The starting design is a 119-residue nanobody that lays its CDR3, part of CDR2 and some framework across strands and a C-terminal loop of a cupin domain-containing protein from Pseudomonadota. Every structure here is computed, and every verdict on binding is drawn from those models, with nothing measured.

Target sequence: MHKFIALGVMAMCFCTSTVHAATKVTPLLVHDLKGIPGKEGAMLRVDYAPGESDPIHRHNASVFVYVLKGAITMQVKGQAPVTLHEGQTFFEGPDDVHLLGQNASKTEPAEFLAFFVKDKLVPFIFPVH

Starting nanobody: QVKLQESGGGLVQPGESLTLSCAVSVRDFSLYDLGWYRQAPGKQREMVASIDSDGGTEYLDSVKGRFTVSRDNTKNTVKLQMNSLKPEDTAIYYCNAWRVKDLTLYIYWGQGTQVTVSS

Computed backbone of the complex, before any changes:
Amino acid sequence: MHKFIALGVMAMCFCTSTVHAATKVTPLLVHDLKGIPGKEGAMLRVDYAPGESDPIHRHNASVFVYVLKGAITMQVKGQAPVTLHEGQTFFEGPDDVHLLGQNASKTEPAEFLAFFVKDKLVPFIFPVH
Amino acid sequence: QVKLQESGGGLVQPGESLTLSCAVSVRDFSLYDLGWYRQAPGKQREMVASIDSDGGTEYLDSVKGRFTVSRDNTKNTVKLQMNSLKPEDTAIYYCNAWRVKDLTLYIYWGQGTQVTVSS
Repeated sequence: MHKFIALGVMAMCFCTSTVHAATKVTPLLVHDLKGIPGKEGAMLRVDYAPGESDPIHRHNASVFVYVLKGAITMQVKGQAPVTLHEGQTFFEGPDDVHLLGQNASKTEPAEFLAFFVKDKLVPFIFPVH
Repeated sequence: QVKLQESGGGLVQPGESLTLSCAVSVRDFSLYDLGWYRQAPGKQREMVASIDSDGGTEYLDSVKGRFTVSRDNTKNTVKLQMNSLKPEDTAIYYCNAWRVKDLTLYIYWGQGTQVTVSS
């Protein structure tokens, strides 16, 4: 029995046509909001690989989105989905459930800014069960 | 308890080099993205360099070609090699580590280390 001789596991994991669906998040700026005690502003850059989507979630925050590259499809519960292109914006409120957040393309990456106004010391994302 | 500890700051002359190091006490260090940020007096904190879990790097335009970020996943460290230092590089430099796990963004900051380049 020599299963590691079948190092074809690396070859199987090397599916060049398959884009691993990992949303990459880069914190660009996090700063206290002196005029709003207990709150912080956070600007994140989010990168979607081609075909990538987020699980259903909520933020418990006000979130402003600005698309930098490519196109994304966003939907909050109770509203129709919208596809946003470079320079377009989207808003989620603290009580919104984010049903759909995905790259609109299966072949091109997408990138957007997400600016949060949130309570300090709480997560940026909350799962919905 | 997560702790990020920067070291290697100091006072140098223009054109000299410094190496900053940050020890990062997290589980699964190899899964974190890492960054160096700086804040000069009276200015906002800005990202200087980052290195993701796959080894991909990004740099602030004003430091490209002079600064190099690297990581050591066996020692749980991230380093910033700063060459050709200029007075405008004077700032407190902060180590930062972040990761998304189970839909939660974890962000941790170090306490900072001072870099001063004489004018």

Numbering runs sequentially along each chain, not by an antibody scheme. On the strands, binder Tyr37 and Trp98 hydrogen-bond to the backbone of target Pro27 and Val25, respectively, while binder Met47 rests on target Thr26. Binder Asp52 and Glu58 form salt bridges with target Lys24 and Arg45. CDR3 covers a nonpolar patch where the target's Val25, Pro27 and Leu44 meet its loop around Phe124.

The first mutant is D54A/L105G/Y106M. Binder Asp54 grazes target His20, Leu105 lies against target Val25, Leu44 and Phe124, and Tyr106 has no steady partner. The mutant ranks higher and becomes the running best. The pose shifts: Ala54 is free, Gly105 only brushes the loop, and Met106 settles against target Leu121, Val122 and Pro123. Flexible, nonpolar methionine plausibly suits that stretch, and glycine may help it reach, though the three effects cannot be separated.

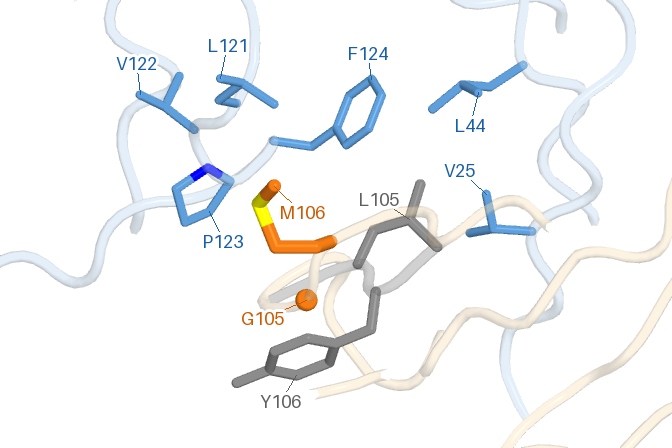
L105G and Y106M near target Val25, Leu44 and Leu121 to Phe124, with old side chains gray, new ones orange and target residues blue. Dashes in these pictures mark polar contacts in a single prediction; only those that persist from model to model count as bonds in the text.

In D102G/I107M, the aspartate being replaced skims target Pro55 and Ile125, and the isoleucine sits against target Pro27 and Phe124. Predicted binding is weaker. Gly102 makes no lasting contact, while Met107 keeps both partners and adds target Val30, so the contacts offer no clear explanation.

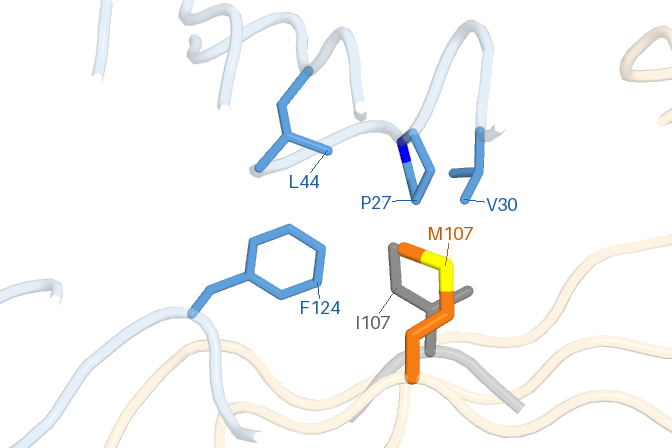
I107M beside target Pro27, Val30, Leu44 and Phe124.

E58W/D102F/G105W introduces three aromatic rings. Binder Glu58 pairs with target Arg45, while Asp102 and Gly105 touch the target only lightly. This mutant ranks far lower, and no reliable pose emerges. The lost charge pair or crowding beside the target loop could be responsible.

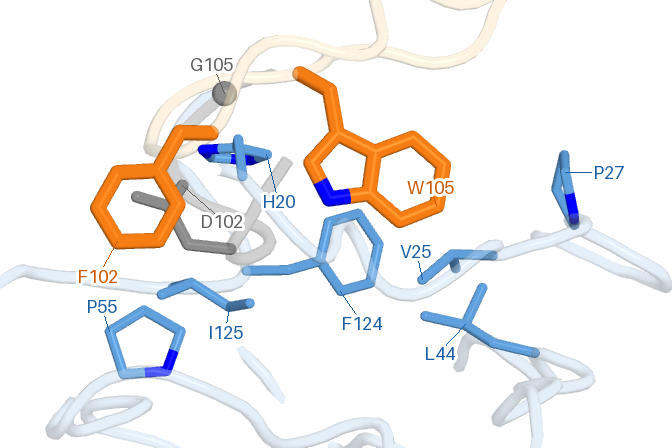
G105W and D102F with target Val25, Leu44, Pro55, Phe124 and Ile125.

G56S/E58W/M106Y alters the binder's uninvolved Gly56, its bridge to target Arg45, and the methionine lying along target Leu121 to Pro123. It comes out far behind in the prediction, with its placement uncertain. E58W is shared with the previous mutant, which casts suspicion on it, but tyrosine may also fit the loop less well than methionine.

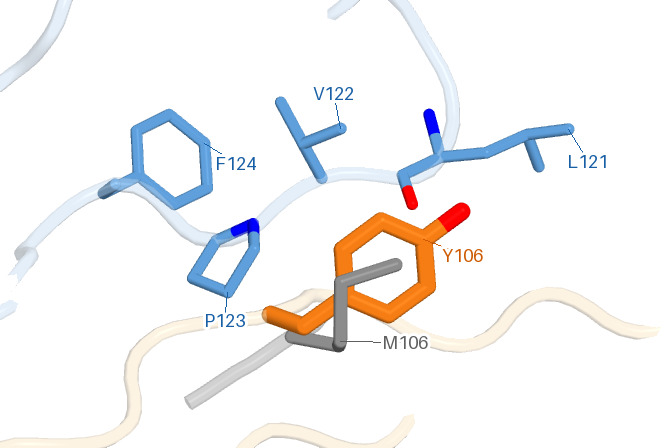
M106Y beside target Leu121, Val122, Pro123 and Phe124.

Next is W98N/D102S/L103I. Binder Trp98 hydrogen-bonds to target Val25 and leans on it and Pro27; binder Asp102 is peripheral; and Leu103 contacts target Val25 and Ile125, sharing a backbone hydrogen bond with the latter. Predicted binding is much weaker, and the model finds no convincing arrangement. Asparagine can donate a hydrogen bond but lacks tryptophan's broad face, a likely contributor.

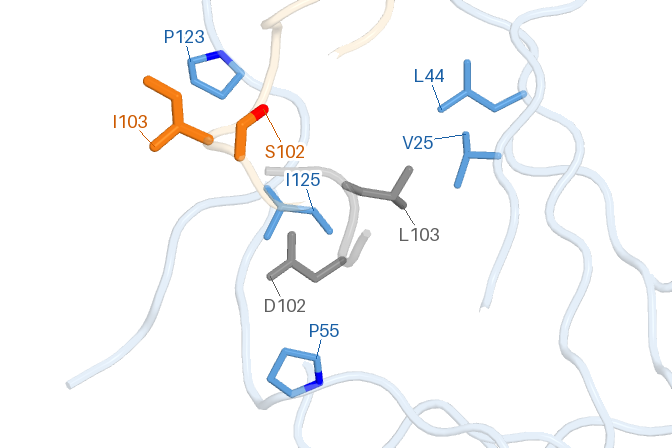
L103I and D102S, laid onto the earlier design's pose, near target Val25, Pro55 and Ile125.

N96V/W98L replaces an asparagine that grazes target Pro27 and the tryptophan that engages target Val25 and Pro27. The pair ranks far below the running best and yields no trustworthy pose. Leucine is nonpolar but has neither a ring nor a side-chain donor, suggesting that greasiness alone is not enough at position 98.

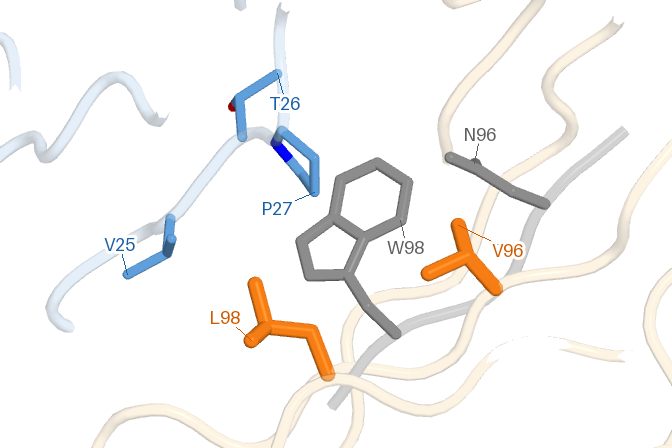
W98L and N96V beside target Val25, Thr26 and Pro27.

M106F/I107V changes the binder residues resting on target Leu121 to Pro123 and on target Pro27 and Phe124, respectively. The mutant ranks lower. Both new side chains keep those partners, binder Trp98 gains target Thr26, and binder Val100 gains target Phe124 and Ile125. The contacts do not account for the decline.

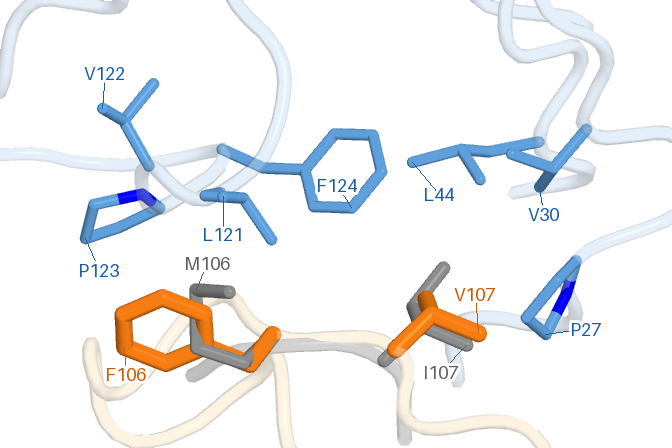
M106F and I107V with target Pro27 and Leu121 to Phe124.

E58T/L103F substitutes the glutamate paired with target Arg45 and the leucine against target Val25 and Ile125. In the prediction it comes out behind. Thr58 merely brushes target Lys24, and Phe103 spreads over target Ile125, Phe126 and Pro127 without the earlier backbone hydrogen bond. The ring's packing probably fails to repay the lost polar interactions.

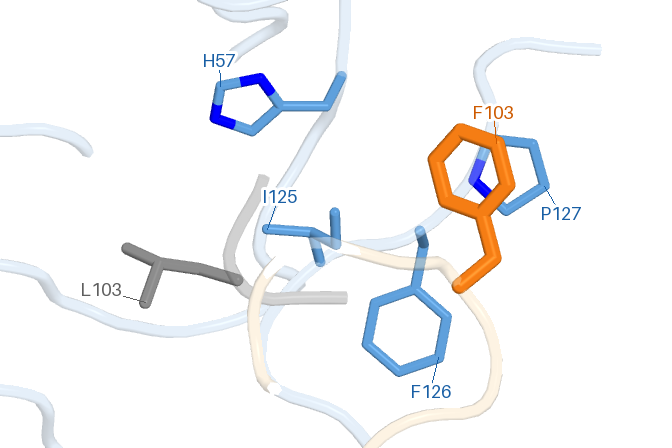
L103F near target His57 and Ile125 to Pro127, with the old binder laid onto the new pose.

In L31S/D102S, binder Leu31 of CDR1 has no steady partner and Asp102 skims target Pro55 and Ile125. Predicted binding is essentially unchanged, and the running best stays. Ser31 is also free, and Ser102 just reaches target Ile125. This apparent tolerance suggests that W98N/D102S/L103I suffers mainly from its other substitutions.

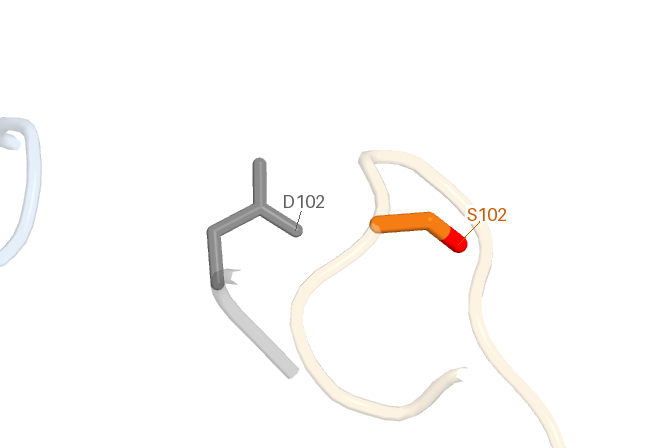
D102S, with the old binder laid onto the new pose and no target residue close enough to draw.

N96S/T104Y replaces the asparagine at the edge of target Pro27 and a threonine resting on target Ile125. It ranks far higher and becomes the running best. Ser96 has no steady contact, but Tyr104 lies against target Pro123, Phe126 and Pro127 and forms a backbone hydrogen bond with target Ile125. Binder Val100 now touches target Phe124, whose backbone pairs with that of binder Gly105. Aromatic rings pack well on prolines, so tyrosine is the likelier source of the gain, although N96S may contribute.

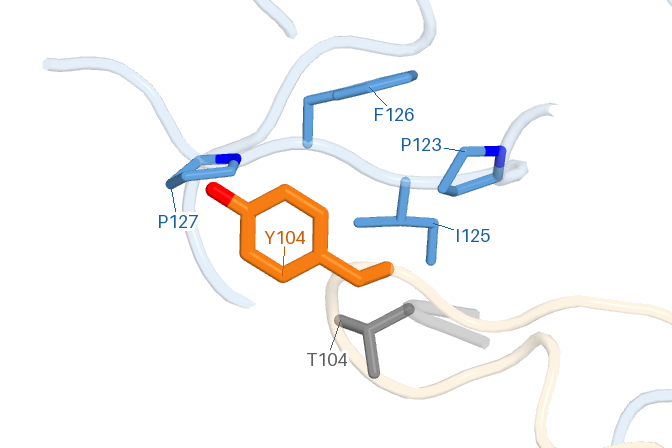
T104Y beside target Pro123, Ile125, Phe126 and Pro127.

On this background, W98T/I107S changes two residues that meet target Pro27; the tryptophan also bonds to target Val25, and the isoleucine touches target Phe124. Predicted binding is far weaker, with no dependable pose. Small polar side chains presumably leave this nonpolar patch poorly covered.

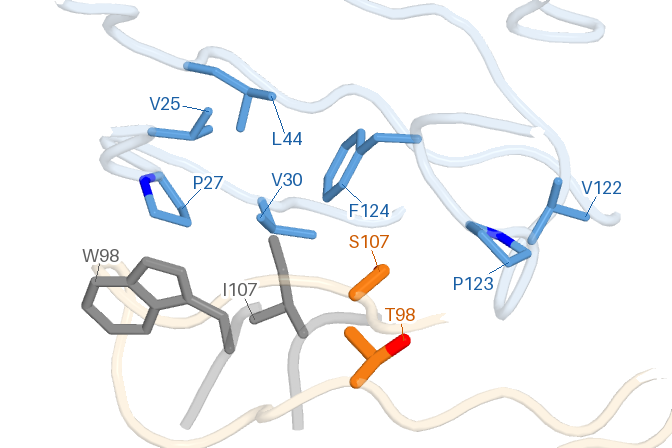
I107S and W98T with target Val25, Pro27, Val30 and Phe124.

W98Y/L103M/I107V revisits those two positions and adds binder Leu103, now against target Phe126 and Pro127. It falls far behind in the prediction. Tyr98 still meets target Pro27 but loses the hydrogen bond to target Val25, Met103 moves to target Pro55 and Ile125, and Val107 keeps its partners. The missing bond may matter, since tyrosine places its donor differently from tryptophan.

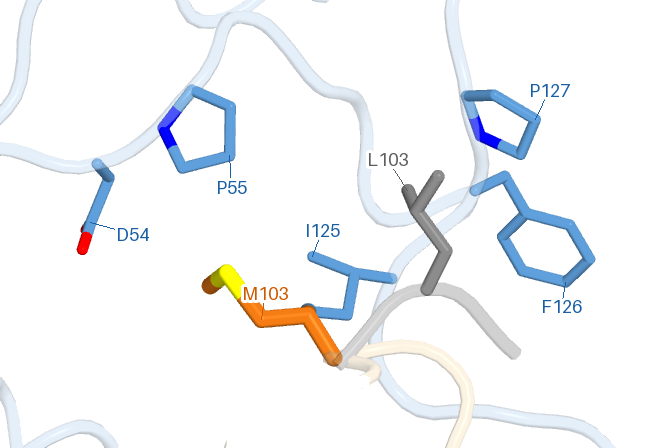
L103M near target Asp54, Pro55 and Ile125 to Pro127.

D102G/Y104F removes a side chain that grazes target Ile125 and takes the hydroxyl off the ring lying on target Pro123, Phe126 and Pro127. The mutant ranks about level and is not carried forward. Gly102 is free, Phe104 sits instead against target Val25, Leu44 and Phe124, and binder Val100 loses its contact with that phenylalanine. One nonpolar site seems to compensate for the other.

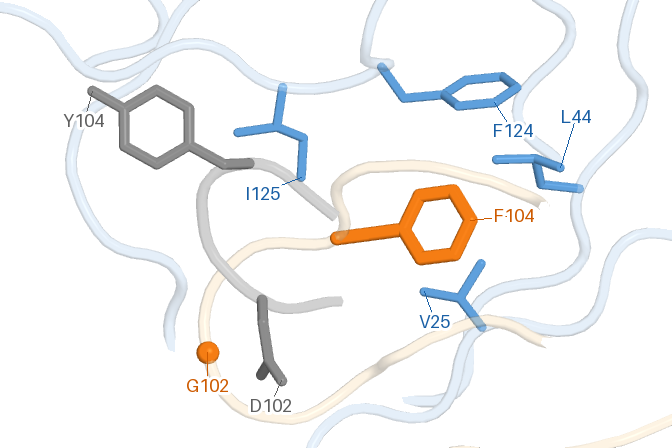
Y104F and D102G near target Val25, Leu44, Phe124 and Ile125, with the old binder laid onto the new pose.

Y104L/G105N/I107M alters the two residues whose backbones pair with target Ile125 and Phe124, plus the isoleucine on target Pro27 and Phe124. The result is much weaker predicted binding. Leu104 touches only target Ile125, without the hydrogen bond, while Asn105 keeps its bond and also meets that residue. Binder Met107 and Val100 both lose target Phe124, although binder Gln44 gains target Leu29. Thinner coverage of the loop is the likely cost.

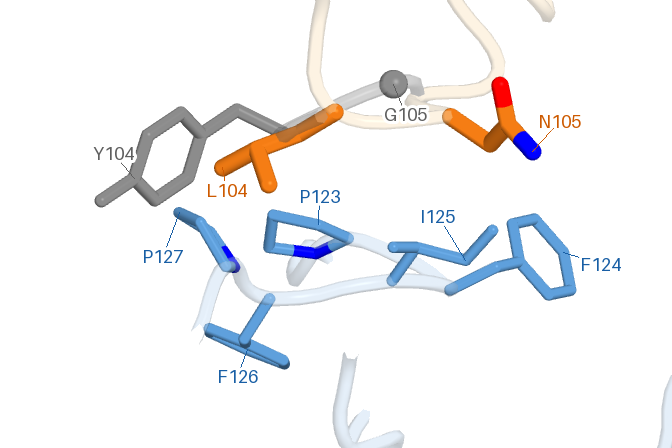
Y104L and G105N along target Pro123 to Pro127.

For D102S/L103I/I107D, the original residues respectively skim target Ile125, rest on target Phe126 and Pro127, and contact target Pro27 and Phe124. The mutant ranks far lower and cannot be placed with confidence. Asp107 is the chief suspect, because burying a charge against nonpolar rings is costly.

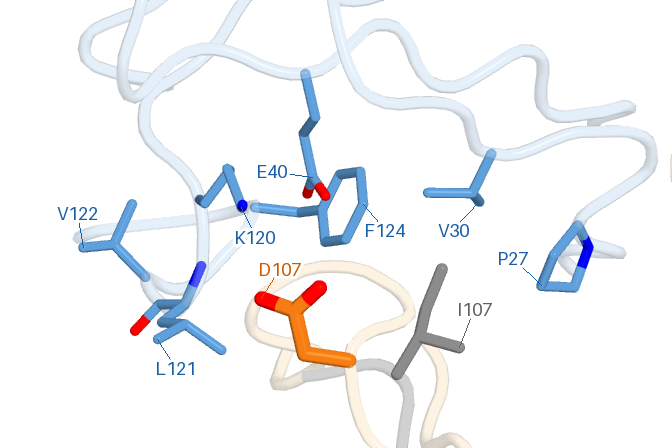
I107D, laid onto the earlier design's pose, near target Pro27, Val30, Glu40, Lys120 and Phe124.

D52Q/D102Y/L103V replaces the aspartate paired with target Lys24, the one grazing target Ile125, and the leucine on target Phe126 and Pro127. The prediction puts it behind the running best. Gln52 touches target Lys24 without a salt bridge, Tyr102 and Val103 only brush target Ile125, and binder Val100 leaves target Phe124. New bridges from binder Glu58 to target Lys24 and from binder Lys101 to target Glu52 apparently do not offset these losses.

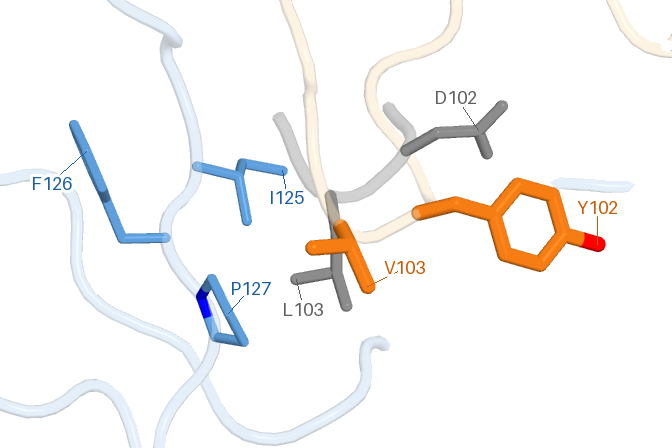
D102Y and L103V beside target Ile125, Phe126 and Pro127.

D33M/E58N/M106I changes an aspartate that lightly touches target Val25, the glutamate bridging to target Arg45, and the methionine along target Leu121 to Pro123. Predicted binding is far weaker, and the pose is unresolved. Losing the charge pair may hurt, as may a branched side chain against the loop.

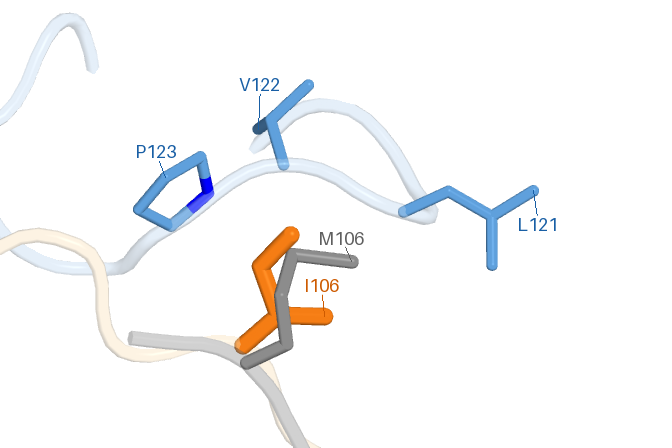
M106I beside target Leu121, Val122 and Pro123.

The best design overall carries D54A/N96S/T104Y/L105G/Y106M. It ranks far higher than the start, and its predicted interface is moderately confident.

Final nanobody: QVKLQESGGGLVQPGESLTLSCAVSVRDFSLYDLGWYRQAPGKQREMVASIDSAGGTEYLDSVKGRFTVSRDNTKNTVKLQMNSLKPEDTAIYYCSAWRVKDLYGMIYWGQGTQVTVSS

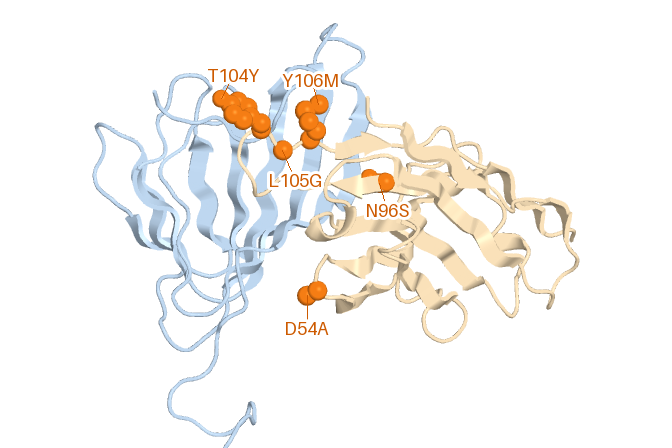
The whole final complex, with the target pale blue, the binder pale orange and side chains that differ from the start as orange spheres.

The predictions favor a binder that holds the target's strands while following its nonpolar loop, though no substitution is tested alone. On the strands, they favor binder Trp98 for its ring and its hydrogen bond to target Val25, binder Ile107 against target Pro27 and Phe124, and acidic residues at binder positions 52 and 58 facing target Lys24 and Arg45. Along the loop, the preferred binder has leucine at 103, an aromatic ring at 104, glycine at 105 and flexible methionine at 106, with backbone pairing to target Phe124 and Ile125. Binder positions 31 and 102 appear to tolerate smaller residues. The changes to avoid, by these predictions, are replacing Trp98, neutralizing the two acids, and putting a polar or charged group at 107; even conservative swaps at 103 and 107 occur only in mutants that rank lower.